Substitutions in a nanobody against a bacterial ArsR-type protein

The site on this target, a bacterial HTH arsR-type domain-containing protein, poses a problem of mixed chemistry. Its helices place leucines and alanines beside acidic and basic side chains, so a binder has to cover nonpolar surface without burying charges that have no partner. All structures and outcomes here are computed, and none has been confirmed by experiment.

The target sequence: MRAFDVLGDPVRRRILELLAEGERTSGAVTEVITAEFGISQPAVSQHLRVLRDTGFATVRAEGTRRLYAVDAAPLREVDAWLDRFRTR

The starting nanobody, 125 residues long: QVQLQESGGGLVQAGGSLRLSCAASGRTGSRYAFGWFRQAPGKEREFVATIKWDGGSTYYTDSVKGRFTISRDNAKNTVYLQMNSLKPDDTAVYYCAAKLKFLTAVSNERLYIYWGQGTQVTVSS

Computed backbone of the complex, before any changes:
């Protein structure tokens, strides 16, 4: 379950919450995450890469800036898994 | 997982009313929130309204407040959009969509992971 591996990390969950509110630059995400978790800028960048590579985030260029946006499509996997715990 | 099917679209004169229905199948319970989006010709899809399944909380885009009402019937697994005082600017394909409720933002279409096929609403002057 690739989606569960991604969501198992509290930093990645927090990044997704931020992006759900709206598009943000990598710098804007980094500012919040370094302040809240005390991790380095390269560590935040690696989390953003994981989110992009797994489909949880997309990125678009706007001039010289890169804007990250959430994509919830991988949550279909989580939703399908939760369906297995329904009563008969 | 949930499948969504819209109905109730059509042609109506300005000032008229329509009620759209969105039948949900494949799931029960309060895990989802449901919303309506619309896409006019040549425009990007935009948020119209959302309703949380278990609390009945509703949210509307400003251009439809006071004219549109979103509601639900839990027994029928159906969400409704009552559209009154329709204007030509309301002409669009209307989509029903669902997202997981724990994602609290409601107007971001990227959070909605299940979508219907759309139903056309045309408002003539």
């Amino acid at each position: 379950m690739r989606a569960f591996d991604v969501l198992g990390d509290p930093v990645r969950r927090r990044i997704l919450e931020l992006l759900a509110e709206g598009e943000r630059t990598s710098g804007a995400v980094t500012e919040v995450i370094t302040a809240e978790f005390g991790i380095s800028q390269p560590a935040v960048s690696q989390h953003l890469r994981v989110l992009r590579d797994t489909g949880f985030a997309t990125v678009r260029a706007e001039g010289t800036r890169r804007l990250y946006a959430v994509d919830a499509a991988p949550l279909r996997e989580v939703d399908a898994w939760l369906d297995r715990f329904r009563t008969r | 997982q949930v499948q969504l099917q819209e109905s109730g679209g059509g042609l109506v004169q300005a000032g008229g009313s329509l009620r759209l229905s969105c039948a949900a199948s494949g799931r029960t319970g309060s895990r989802y929130a449901f919303g309506w989006f619309r896409q006019a010709p040549g425009k990007e899809r935009e948020f119209v309204a959302t309703i949380k399944w278990d609390g009945g909380s509703t949210y509307y885009t400003d251009s439809v407040k006071g004219r549109f009402t979103i509601s639900r019937d839990n027994a029928k697994n159906t969400v409704y959009l009552q559209m009154n005082s329709l204007k030509p600017d309301d002409t669009a394909v209307y989509y029903c969509a669902a997202k997981l409720k724990f994602l609290t933002a409601v107007s971001n279409e990227r959070l909605y992971i299940y979508w219907g096929q759309g139903t056309q609403v045309t408002v003539s002057s």

Numbering runs sequentially along each chain and follows no antibody scheme. In the starting model, the binder's Q1, the CDR1 residues R31 and Y32, and the CDR3 residue Y114 gather around target D79. Other CDR3 residues reach target A20 and the stretch from target A69 to R76. Each step modifies the baseline, meaning the best design so far.

Step 1 makes R31H and Y114V. Taken as a pair, they appear to disfavor predicted binding. Binder R31 forms salt bridges with target D79 and D83, whereas histidine, shorter and mostly neutral, hydrogen bonds to target R86. Valine keeps neither the tyrosine's hydrogen bond to target D79 nor its contact with R76. Both substitutions take a partner from the same carboxylate, which probably explains the decline, and neither is kept.

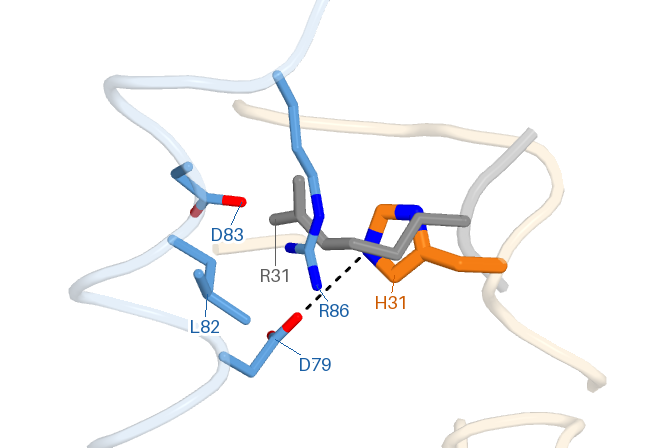
R31H near target D79, L82, D83 and R86, with the old side chain gray, the new one orange and target residues blue. Only one of the repeated predictions is pictured each time, with dashes for its possible hydrogen bonds; some don't hold up in repeat predictions, and the text doesn't count them.

Step 2 makes G26K and L100Y, and the prediction is that binding falls sharply. In the baseline, binder G26 only grazes target R86, while L100 rests against target L75. The variant cannot be placed reliably, so its contacts are unknown. Tyrosine may be too bulky, or the loop may need the flexibility of glycine. The baseline stays.

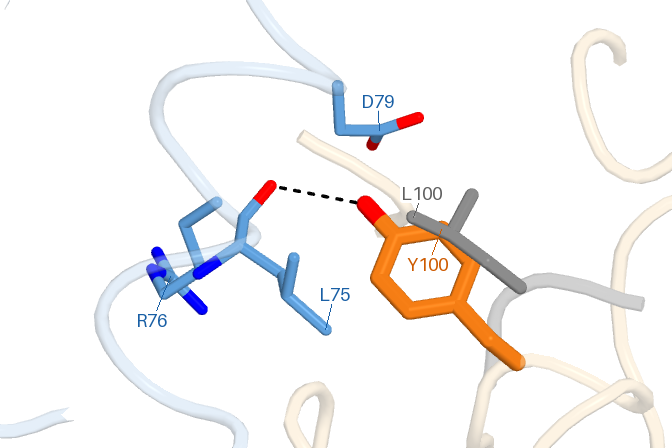
L100Y beside target L75, R76 and D79.

Step 3 applies F102L and L103F to the baseline, and the exchange favors binding in the model. Both old side chains merely brush target L75. Now binder L102 settles against that leucine, and F103 lies across target L16, E17 and A20. Alanine leaves room on a helix face for a broad ring, so better nonpolar burial is a likely cause. Both substitutions carry forward.

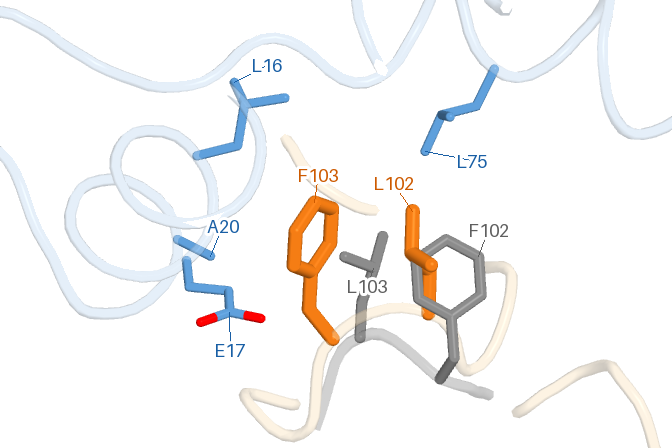
F102L and L103F with target L16, E17, A20 and L75.

Step 4 makes I113G and Y114Q, and with them computed binding comes out much weaker than for the baseline. Binder I113 fits among target A72, L75 and R76, and Y114 hydrogen bonds to target D79. The variant has no dependable placement. Glycine removes the nonpolar side chain and glutamine removes the ring, which plausibly loosens this end of CDR3. Both are dropped.

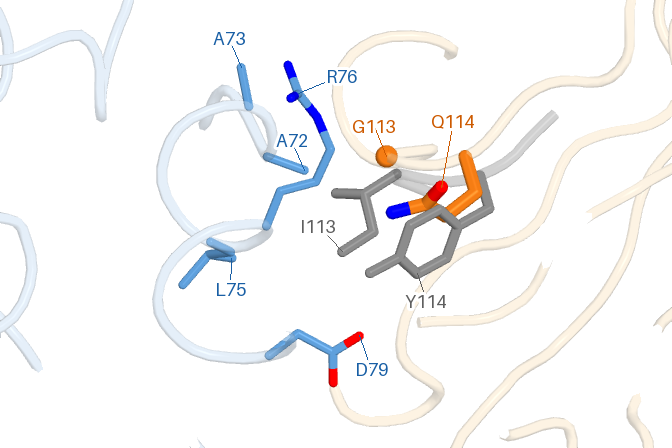
I113G and Y114Q near target A72, L75, R76 and D79.

Step 5 makes G29L and E109P. Set against the baseline, this variant is predicted to be a stronger binder. Neither position holds a lasting contact with the target before or after, and the only gain is that binder Q1 leans on target D79. The contacts do little to explain the result, although proline could help by stiffening CDR3. The variant becomes the baseline.

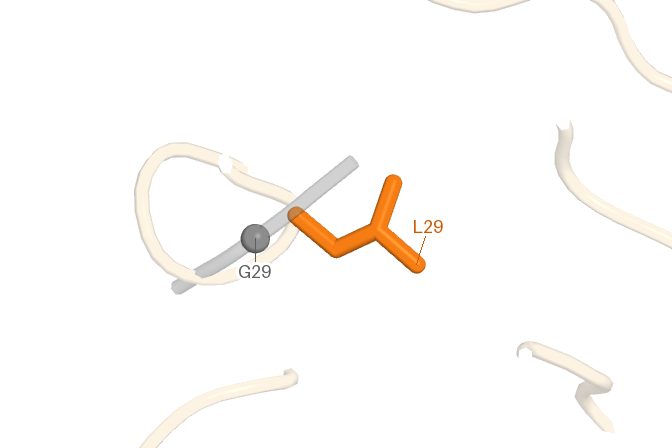
G29L, with no target residue close enough to be drawn.

Step 6 compares T28S, F103P and A105T with the baseline, which holds a large predicted advantage. Binder S28 makes firmer contact with target R86, but P103 gives up the patch at target L16, E17 and A20, and T105 only skims the A20 that alanine rested on. Binder R31 also loses target L82. Removal of the ring is a likely contributor, and proline may distort the loop too. Nothing carries forward.

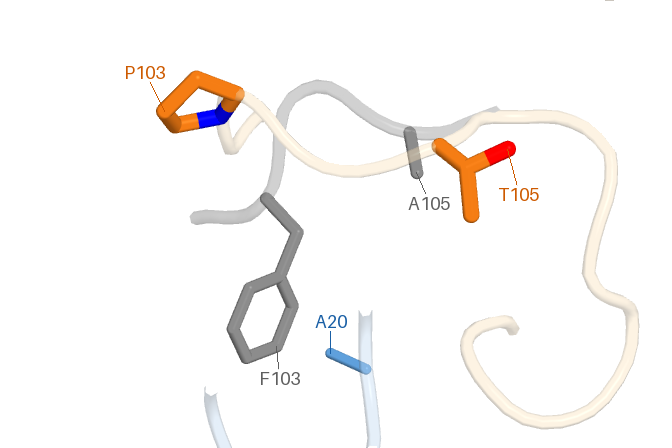
F103P and A105T beside target A20, with the old binder laid onto the new pose.

Step 7 makes N108Q and L111F, which together appear to disfavor modelled binding strongly. Binder N108 hydrogen bonds to the backbone of target A20, and glutamine, one methylene longer, loses that bond. Binder F111 still meets target A20 and V70, as leucine did, but contacts shift elsewhere, with binder F103 replacing L102 on target L75. The lost bond or the added bulk could be responsible, and the baseline stands.

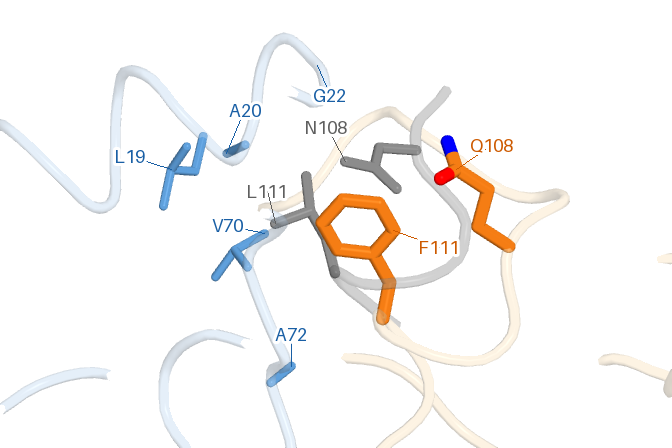
N108Q and L111F near target L19, A20, V70 and A72.

Step 8 makes L100N and F103W, and predicted binding is far down. Binder L100 lies against target L75 and D79, and F103 covers the patch around target A20. No trustworthy arrangement emerges for the variant. Asparagine puts a polar amide beside a target leucine, and tryptophan may overfill the space that phenylalanine occupies, but these effects cannot be separated. Neither is retained.

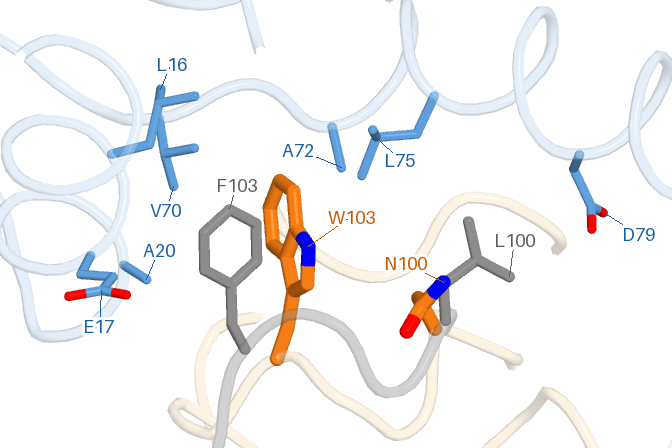
L100N and F103W near target L16, E17, A20, L75 and D79, with the variant laid onto the earlier design's pose.

Step 9 applies Y32L, L111D and Y114F, a set that heavily disfavors computed binding. Binder Y32 and Y114 both hydrogen bond to target D79, and neither replacement side chain can do so. Aspartate also brings a charge to where binder L111 covers target A20 and V70, and shedding its water would be costly. These are inferences, since the variant's position is uncertain. The set is discarded.

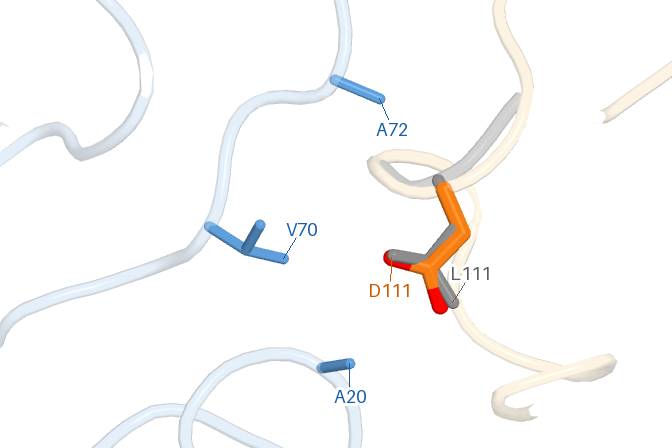
L111D near target A20, V70 and A72, with the variant laid onto the earlier design's pose.

Step 10 makes R27N, Y32Q and F103L, and binding is expected to be much weaker than for the baseline. Binder N27 keeps the arginine's contact with target D83 but not T87. Binder Q32 still hydrogen bonds to target D79, without the ring's close packing. Binder L103 leaves the patch around target A20, and Q1 loses contacts with target D79 and A80. The loss seems spread across the interface, and the baseline is unchanged.

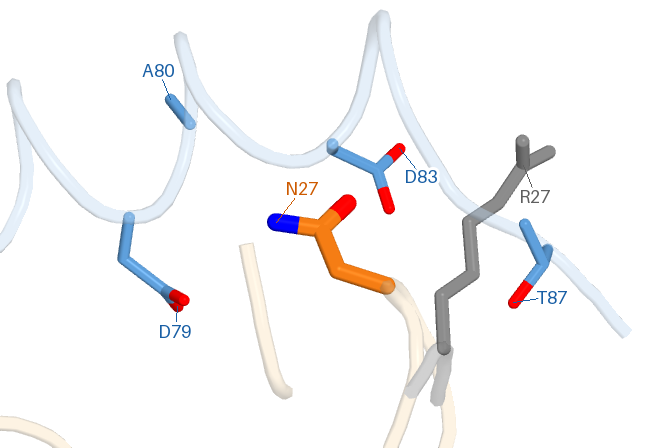
R27N beside target D79, A80, D83 and T87.

Step 11 makes R27H, L100N and R110M. Against the baseline, this variant is a far weaker predicted binder. Binder R27 touches target D83 and T87, L100 touches target L75 and D79, and R110 hydrogen bonds to target T58 while lying along A69 and V70. Methionine would be a poor replacement in that polar role. The variant cannot be confidently positioned and is dropped. L100N again accompanies a large loss, though in neither case alone.

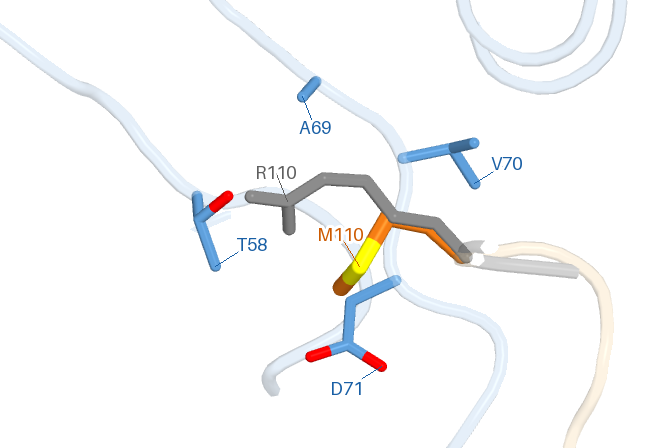
R110M with target T58, A69, V70 and D71.

Step 12 sets R27Y and I113Q against the baseline, and the computed advantage goes to the baseline by a wide margin. The new contacts are unresolved. Tyrosine removes a positive charge near target D83, and glutamine places an amide where binder I113 meets target A72, L75 and R76. Together with step 4, this suggests that position 113 needs nonpolar bulk. Neither substitution is kept.

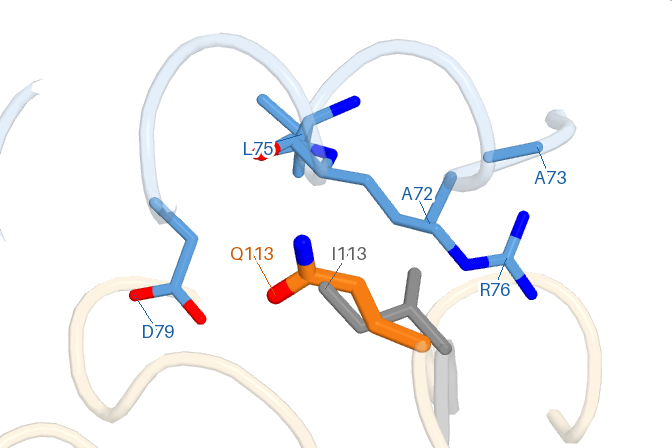
I113Q near target A72, L75 and R76, with the variant laid onto the earlier design's pose.

Step 13 makes L102I and F103H. Taken together, they appear to disfavor predicted binding greatly. Isoleucine branches closer to the backbone than leucine and hardly reaches target L75. Histidine keeps target A20 but loses L16 and E17, so a smaller, more polar ring seems a poor stand-in for phenylalanine. Binder R27 also comes near the positive charge of target R86. The baseline remains.

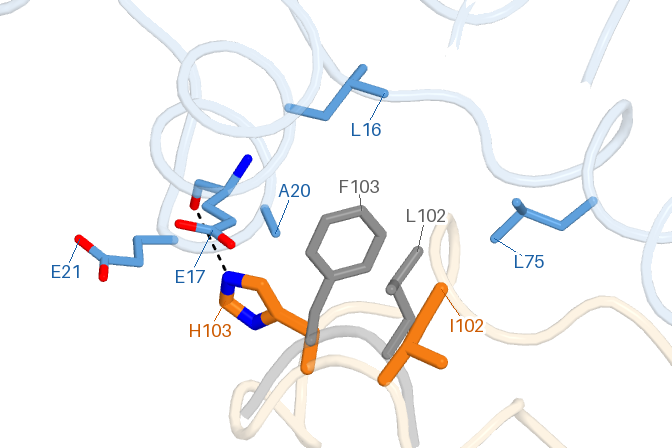
L102I and F103H with target L16, E17, A20, E21 and L75.

Step 14 makes R31M, R110K and Y114I, and the call is a steep drop in modelled binding. Methionine cannot form the salt bridges from binder R31 to target D79 and D83, and isoleucine lacks the hydroxyl that binder Y114 offers target D79. Lysine preserves charge but may miss the bond to target T58. With no reliable placement for the variant, the parallel with step 1 is only suggestive. All three are dropped.

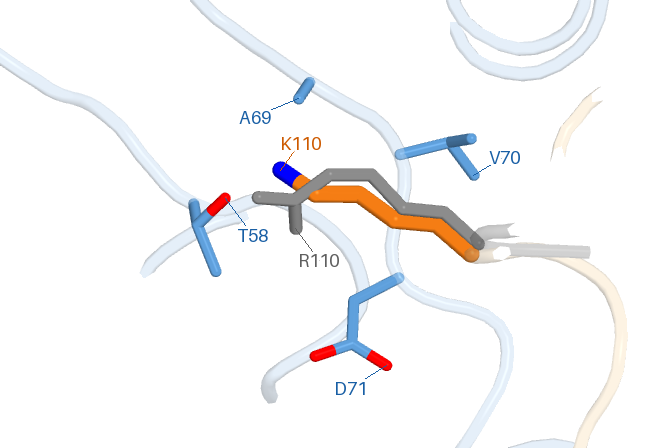
R110K near target T58, A69, V70 and D71, with the variant laid onto the earlier design's pose.

Step 15 applies G55S, K101L and A105V to the baseline, and the set favors predicted binding. Binder positions 55 and 101 make no persistent target contact in either form. Binder V105 rests on target A20 as alanine did, perhaps burying more surface. Binder R27 gains contact with target R86 despite their like charges. The contacts do not single out a cause, and all three substitutions carry forward.

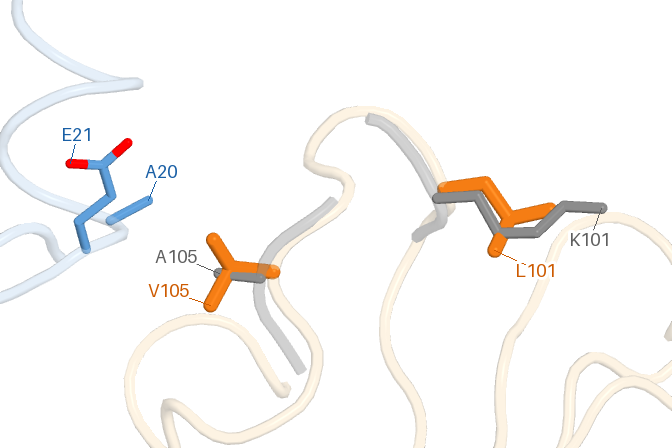
K101L and A105V with target A20 and E21.

Step 16 makes L100M and N108D, and computed binding comes out far weaker than for the baseline. Methionine keeps contact with target D79 but loses L75. Aspartate loses the hydrogen bond to the backbone of target A20, probably because it lacks the donor group of asparagine. Binder F103 gains target V70 and loses E17. A new salt bridge from binder R110 to target E23 evidently does not compensate, and the pair is dropped.

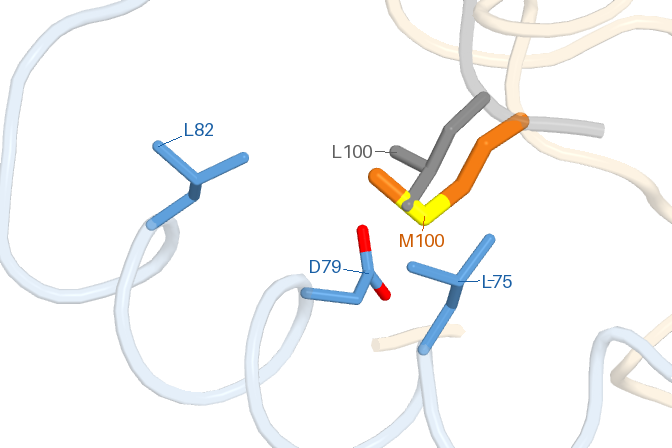
L100M beside target L75, D79 and L82.

The best design is the one from step 15, which carries G29L, G55S, K101L, F102L, L103F, A105V and E109P. It is predicted to bind far better than the start, and its interface is modelled with confidence.

Its sequence: QVQLQESGGGLVQAGGSLRLSCAASGRTLSRYAFGWFRQAPGKEREFVATIKWDSGSTYYTDSVKGRFTISRDNAKNTVYLQMNSLKPDDTAVYYCAAKLLLFTVVSNPRLYIYWGQGTQVTVSS

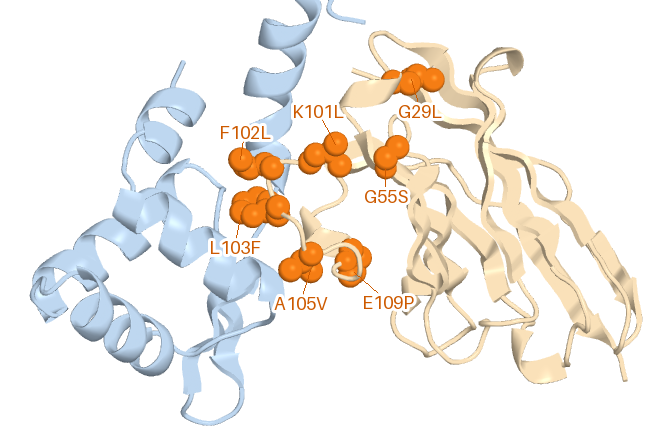
The whole final complex, with the target pale blue, the binder pale orange and side chains that differ from the start as orange spheres.

The predictions favor a binder that gives the target's acidic residues polar partners and covers the adjacent nonpolar surface closely. Since no substitution is tested alone, each positional preference is an inference. Around target D79 and D83, the favored binder residues are arginine at 31 for salt bridges and tyrosines at 32 and 114 for hydrogen bonds and ring contact, supported by Q1 and R27. Around target L75, they are leucines at 100 and 102 and isoleucine at 113. Around target A20, they are phenylalanine at 103, a small nonpolar residue at 105, asparagine at 108 and leucine at 111, with binder R110 holding the neighboring strands at target T58, A69 and V70.

The predictions argue against removing partners from target D79, putting polar or charged side chains at the nonpolar CDR3 contacts, and replacing the phenyl ring at binder position 103. Even conservative substitutions such as N108Q, L102I and R110K occur in variants with large predicted losses, so length and shape deserve as much care as chemical class. Binder positions 29, 55, 101 and 109, which lack steady target contact, appear to leave more room for change.